Design review: a minibinder against a Flavobacteriales thioesterase

The target is a thioesterase from Flavobacteriales.

Target sequence: MIEFSTVPFRVRYSETDQMGFVHHSNYLKYFEMARIEWLNSIGYSYKKLEEEGIVMPVLTADLKFKKPCFFDDLLTVYLYINEIPQTRIFFKYMITNQLKNKVAYGNTSLAFLDTRKRIPIRCPKNFIDSIQSLL

Starting binder sequence: MAKILRATKNGNVLKVKVAISDPIGVSDGSLAEALAAVEEKFKDELKDFDLTLSIKMDEDGNILIILTKN

The two are predicted to dock like this:
Amino acid sequence: MIEFSTVPFRVRYSETDQMGFVHHSNYLKYFEMARIEWLNSIGYSYKKLEEEGIVMPVLTADLKFKKPCFFDDLLTVYLYINEIPQTRIFFKYMITNQLKNKVAYGNTSLAFLDTRKRIPIRCPKNFIDSIQSLL
Amino acid sequence: MAKILRATKNGNVLKVKVAISDPIGVSDGSLAEALAAVEEKFKDELKDFDLTLSIKMDEDGNILIILTKN
């Protein structure tokens, strides 16, 4: 199992609604932040994938919101991968705040897509080689 | 660019179908735009914070968003 966490970050004012709550849509961006940081940490960034003609569109997302988040909360996103990708990669997420409360959970499934043909492909071997020792 | 096509509400479950401009290239940005449109239209339903949300692409290339209050 791969376990990763983001550098803690502050909720920005623009991410909150008039009631002071973080808009639910921003949690998807927090999950994306965790994927970006993790991919960078293993040397196989989204940018590297794009240069190889590959994109990773999100096919599904599930979110469970447990506690509200507010401007200037200090959040950490935990990211987990439990299986070697084949045609999809599955991520699990948990978000904590400055009080270590578990404020949200989520899952995403992503495909691997050839950018020129716009068709699904298998997870690239180079990507698998980069992560299989971590599982 | 996100357009709500249909919404149904049954008890504690709200199902919303949303059209997007590029269904094959769905990204976190596209999903976030779809959810933001739903949040704007259904503000009162989203005030409760013990809820779950499921997002997936349907067979027509639209985004199906399902919100369940727990």

Binding was never measured; every structure and outcome here comes from a predictive model.

Step 1 is L53I. Leu53, in the binder's third strand, shares a backbone hydrogen bond with target Leu63 and packs against Leu63 and Phe65. Predicted affinity improves, and this variant becomes the incumbent. Ile53 keeps those contacts and also reaches target His24, although binder Asp22 loses its salt bridge to target Arg118. Isoleucine branches close to the backbone, which suits a strand and probably fits this largely hydrophobic patch better.

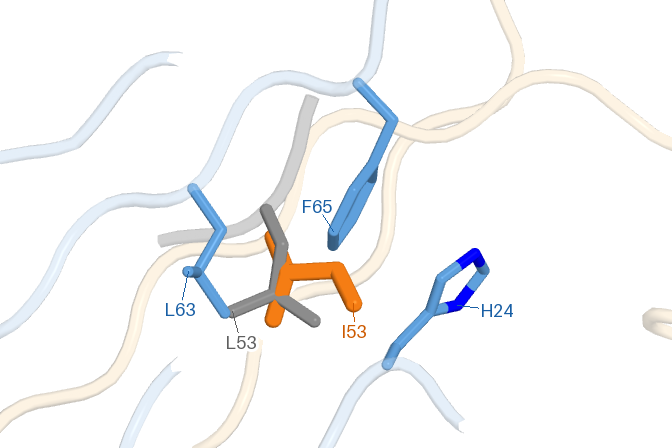
L53I beside target His24, Leu63 and Phe65, with the old side chain gray, the new one orange and target residues blue. Throughout, dashed lines are the polar contacts of just the one model drawn; the text goes by what most predictions agree on, which may be fewer bonds.

Step 2 is M57R. Further along that strand, Met57 packs on target Leu59 and pairs with its backbone. With M57R, the modelled complex seems about as tightly bound, so the incumbent stays. Arginine preserves both contacts and adds a hydrogen bond to the backbone of target Val58, to no evident benefit.

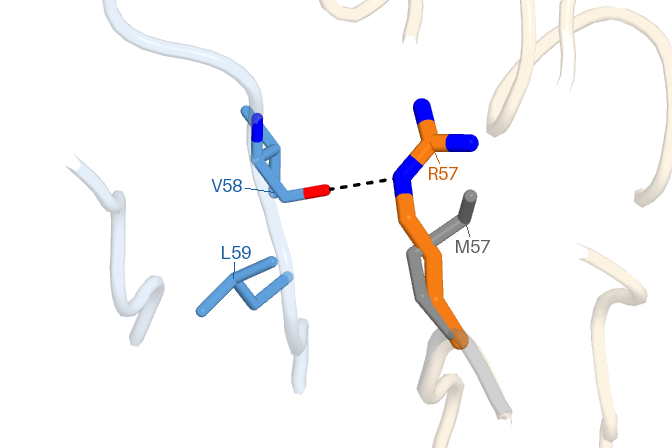
M57R with target Val58 and Leu59.

Step 3 is I55E+K56H. Binder Ile55 makes a backbone hydrogen bond with target Ala61, while Lys56 grazes target Leu59 and Thr60. Set against the incumbent, the variant is a weaker predicted binder. The backbone bond survives and His56 packs on Thr60, but binder Ser54 loses its hydrogen bond to target Asp62. A carboxylate may be unwelcome near target Leu28 and Ala61, though either mutation could be responsible.

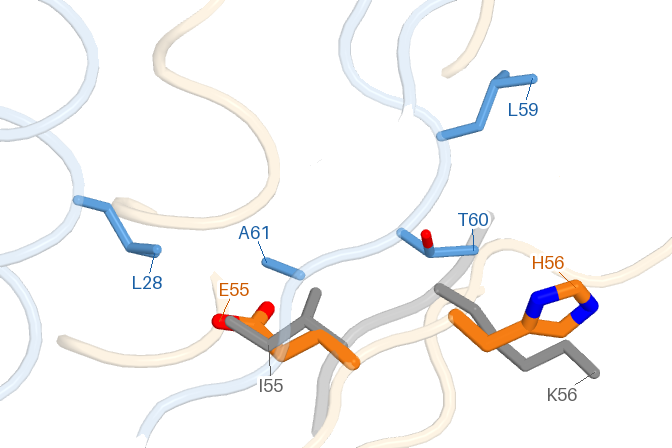
I55E+K56H with target Leu28, Leu59, Thr60 and Ala61.

Step 4 is T52W. Thr52, also in the third strand, lightly brushes target Leu63 and Lys64. The model says T52W weakens the interface. Tryptophan does pack on Lys64, so the contacts do not explain the loss. Threonine's strong preference for strands may be worth more than the added surface.

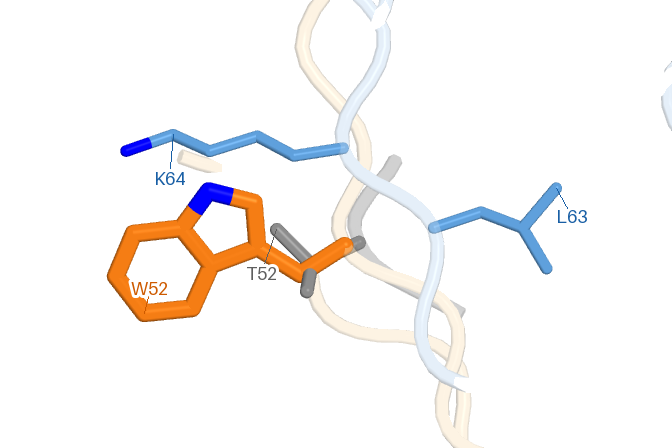
T52W with target Leu63 and Lys64.

Step 5 is I55V+K56S, at the binder residue paired with target Ala61 and its neighbor, which skims target Leu59 and Thr60. Predicted affinity is compromised. Val55 keeps the backbone bond, and Ser56 is as marginal as the lysine was. The contacts show no cause, though the smaller valine may fill its space less well.

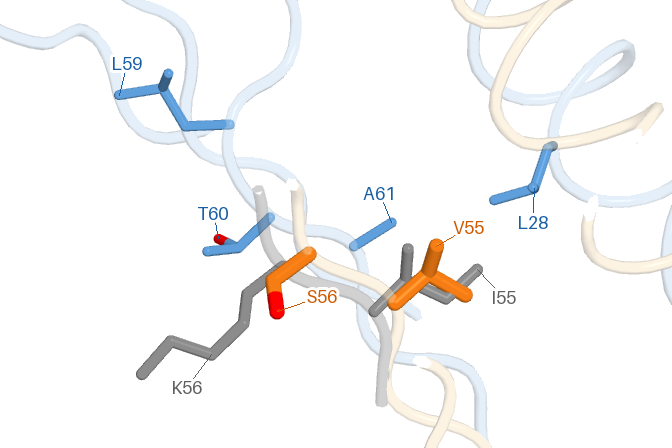
I55V+K56S with target Leu28, Leu59, Thr60 and Ala61.

Step 6 is A37L. Ala37 lies in the binder's first helix and has no lasting contact with the target. With leucine there, the computed complex seems about as tightly bound, and the mutation is not kept. Leu37 also stays clear of the target, which presumably explains the indifference. Elsewhere, binder Ile55 gains packing on target Leu28.

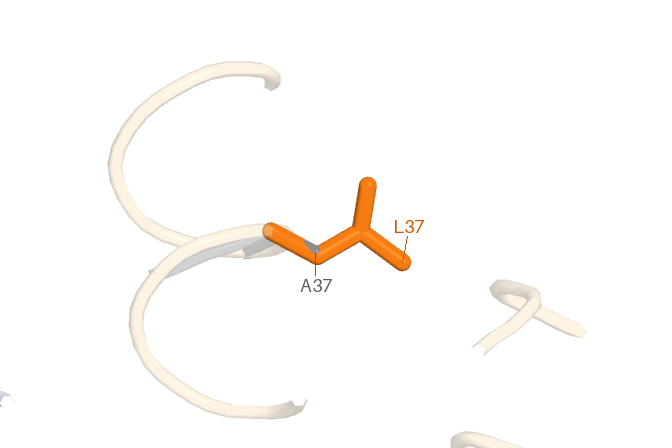
A37L, with no target residue near enough to be drawn.

Step 7 is D48G+M57A. Asp48 sits in a binder loop without a stable target contact, and Met57 rests on and pairs with target Leu59. The variant is predicted to bind about as well as the incumbent, which stays. Gly48 only just reaches target His24, and Ala57 retains both Leu59 contacts. Position 57 apparently has little need of a long side chain.

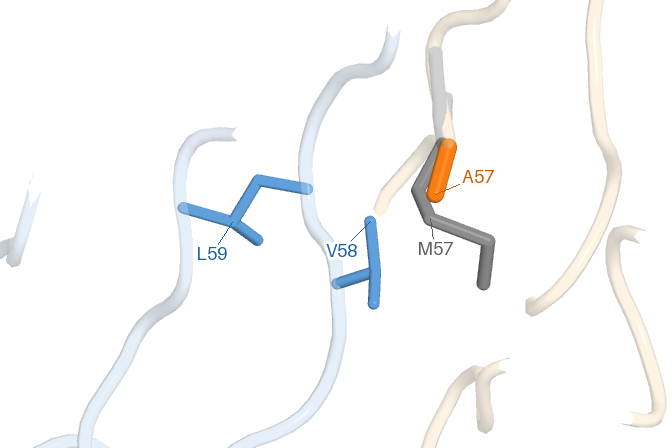
M57A with target Val58 and Leu59.

Step 8 is A32I. Ala32, on the binder's first helix, packs against target Ser25, Leu28 and Lys29. The model leaves the interface about as strong as before, and alanine is retained. Ile32 touches Leu28 and Lys29 but gives up Ser25, so the extra bulk seems to be accommodated without improving the fit.

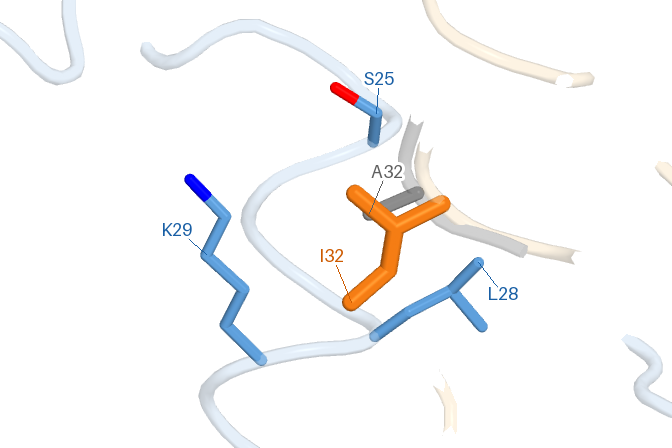
A32I with target Ser25, Leu28 and Lys29.

Step 9 is I24V+I55S. Ile24, in a binder loop, packs on target Arg118, and Ile55 pairs with target Ala61. Predicted affinity falls sharply. Val24 scarcely reaches Arg118, while Ser55 keeps the pairing and adds a hydrogen bond to the Ala61 backbone. Both mutations remove nonpolar surface, which the new bond probably cannot repay; their separate shares are unknown.

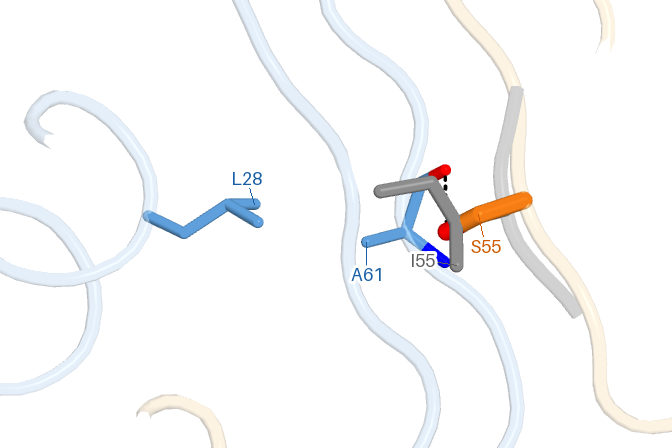
I55S with target Leu28 and Ala61.

Step 10 is D28T+F49H. Asp28, in the binder's first helix, forms a salt bridge with target Arg35 but also presses against the like-charged target Glu32. Loop residue Phe49 has no persistent target contact in the incumbent. With D28T+F49H, the modelled complex seems more tightly bound, and both mutations enter the incumbent. Thr28 hydrogen-bonds to Glu32 and Arg35 and packs on target Leu28, Lys29 and Glu32, while His49 makes no lasting contact. A neutral hydroxyl can serve both charges without repelling either, making D28T the likelier cause, though it is not tested alone.

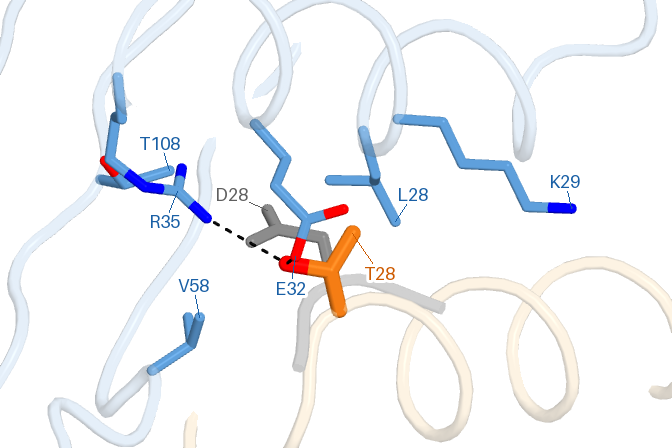
D28T with target Leu28, Lys29, Glu32 and Arg35.

Step 11 is M57K. In the new incumbent, binder Met57 holds target Leu59 only through a backbone hydrogen bond. The variant is a roughly equivalent binder in the prediction and is set aside. Lysine keeps that bond, as arginine and alanine did, suggesting that the main chain does the work here.

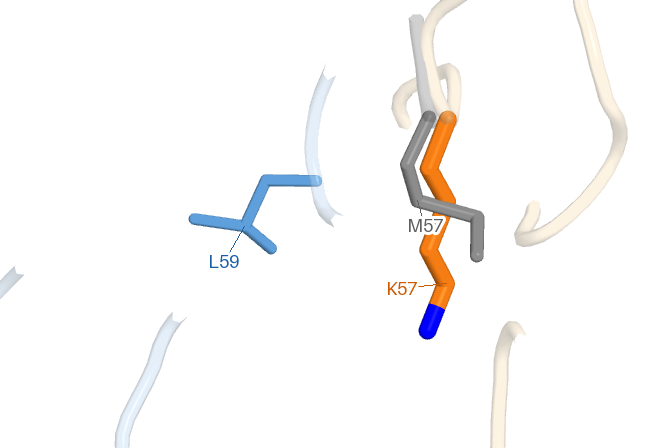
M57K with target Leu59.

Step 12 is S54Y. Ser54, in the binder's third strand, hydrogen-bonds to target Asp62. The model says S54Y leaves interface strength essentially intact, so serine stays. Tyrosine gives up the Asp62 bond and packs on target Thr60 instead, plausibly an even trade.

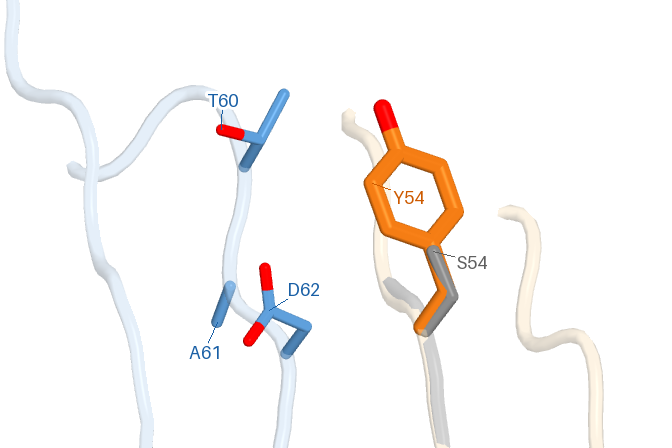
S54Y with target Thr60, Ala61 and Asp62.

Step 13 is L51Y+I55V. In the same strand, Leu51 packs on target His24 and Ile55 pairs with target Ala61. Predicted affinity declines. Both contacts persist, though binder Ala32 loses touch with target Lys29. Every replacement of Ile55 has accompanied a predicted loss, hinting that its full hydrophobic bulk matters, but each came with another mutation.

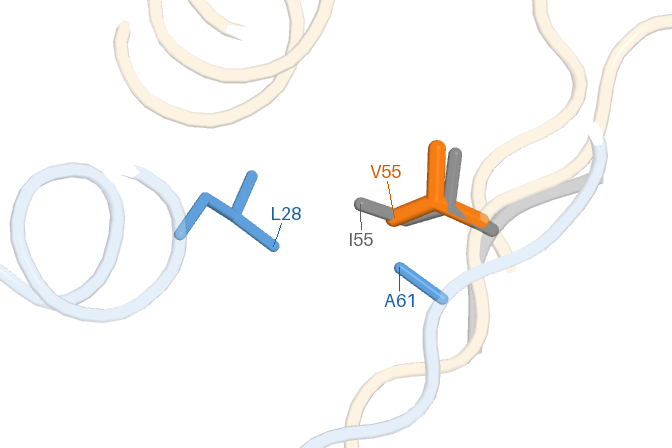
I55V with target Leu28 and Ala61.

Step 14 is V26F. Val26, in the loop before the binder's first helix, makes a backbone hydrogen bond with target Val58. With V26F, the computed complex seems about as tightly bound, and the incumbent stands. Phe26 keeps the bond and its ring finds no new packing on the target, so this too looks like a main-chain contact.

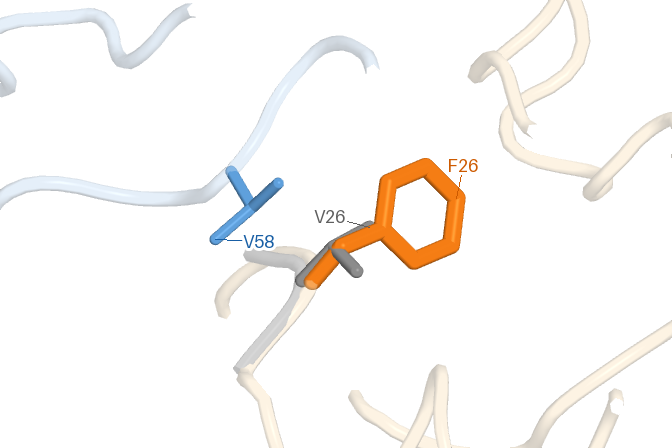
V26F with target Val58.

Step 15 is G25M. Gly25, in that same loop, makes only glancing contact with target Pro57 and Arg118. The variant is a stronger predicted binder and takes over as incumbent. Met25 packs on target Val55, Leu113 and Arg118. Binder Ile24 now packs on Leu113 and Arg118 too, and Asp22 regains its Arg118 salt bridge, although binder Pro23 loses a backbone hydrogen bond to that arginine. The flexible, nonpolar methionine probably covers a patch that glycine left bare and may steady the loop.

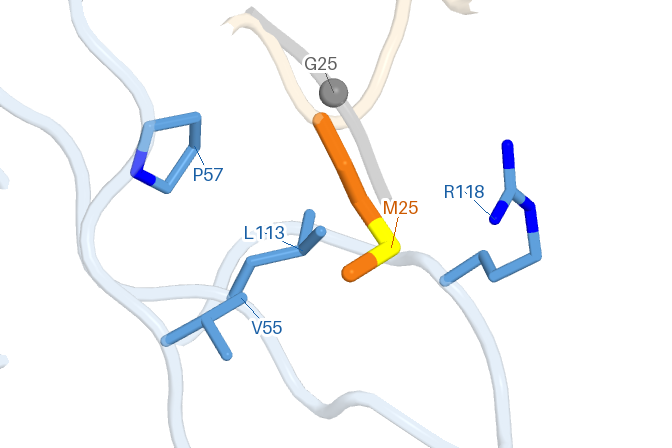
G25M with target Val55, Pro57, Leu113 and Arg118.

Step 16 is L35W+E39L, both in the binder's first helix. Leu35 packs on target His24 and Ser25, while Glu39 rests against His24 and hydrogen-bonds to it. The model says the pair greatly weakens the interface. Trp35 extends its contacts to target Leu28, Leu63 and Phe65, but binder Ile53 loses His24, and Leu39 touches the histidine without the hydrogen bond. Crowding by the tryptophan, the missing polar partner, or both could be the cause.

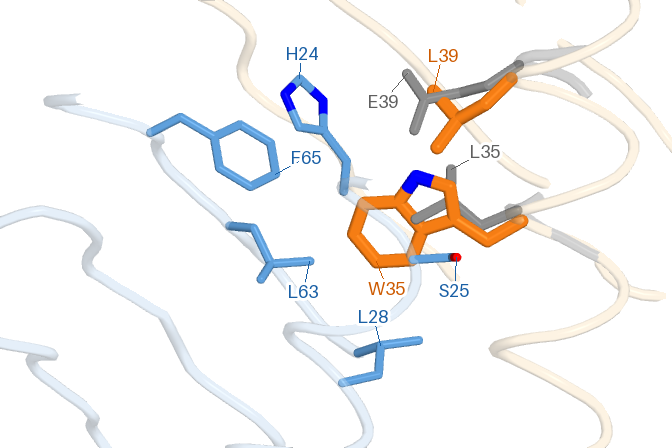
L35W+E39L with target His24, Ser25, Leu28, Leu63 and Phe65.

Step 17 is M25Q+L31R. Binder Met25 covers target Val55, Leu113 and Arg118, and Leu31, in the first helix, packs on target Val58. Predicted affinity is severely compromised. Gln25 merely grazes target Pro57 and Arg118, much as glycine did. Arg31 trades its packing for a hydrogen bond to the Val58 backbone, and binder Val26 loses its own bond there. Polar groups likely suit these hydrophobic sites poorly, though the two effects cannot be separated.

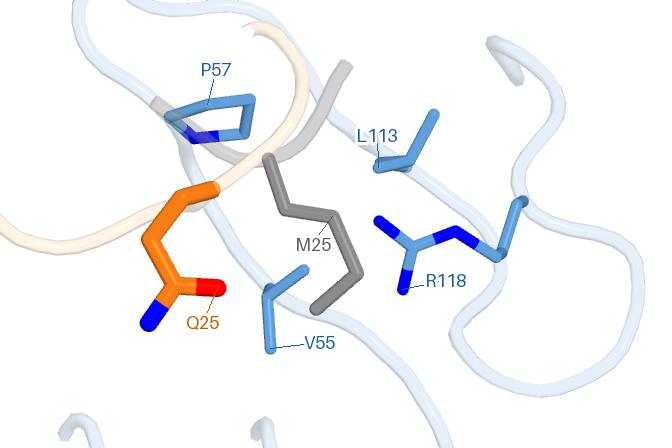
M25Q with target Val55, Pro57, Leu113 and Arg118.

The best design is the incumbent from step 15, carrying G25M+D28T+F49H+L53I. It is predicted to bind far better than the starting design, and its interface is modelled with confidence.

Final binder sequence: MAKILRATKNGNVLKVKVAISDPIMVSTGSLAEALAAVEEKFKDELKDHDLTISIKMDEDGNILIILTKN

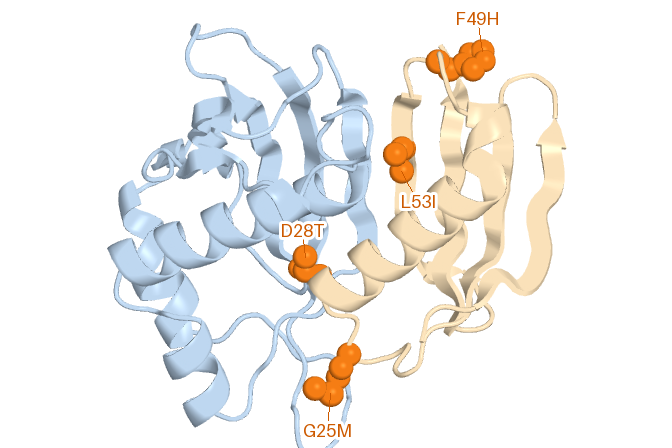
The whole final complex, with the target pale blue, the binder pale orange and side chains that differ from the start as orange spheres.

The predictions favor a binder that pairs its third strand with the target's, joining binder Ile53 to target Leu63 and binder Ile55 to target Ala61. Isoleucine is preferred over leucine at 53, where it packs on target His24, Leu63 and Phe65, and is the safest choice at 55. In the binder's loop, they favor a long nonpolar side chain at 25 over target Val55, Leu113 and Arg118, supported by Ile24, the Asp22 salt bridge and the backbone bond from position 26 to target Val58.

On the binder's helix, the favored arrangement has a small neutral hydroxyl at 28 beside target Glu32 and Arg35, leucine at 31 against target Val58, and Leu35 and the hydrogen-bonding Glu39 at target His24. Binder positions 26, 32, 37, 54 and 57 tolerate the substitutions tried without predicted gain. The model argues against tryptophan at 52 and, less certainly because the mutations came in pairs, against shrinking 24 or 55, placing polar side chains at 25, 31 or 55, and combining a bulky 35 with a nonpolar 39. Added contacts alone are a poor guide to predicted affinity on this target.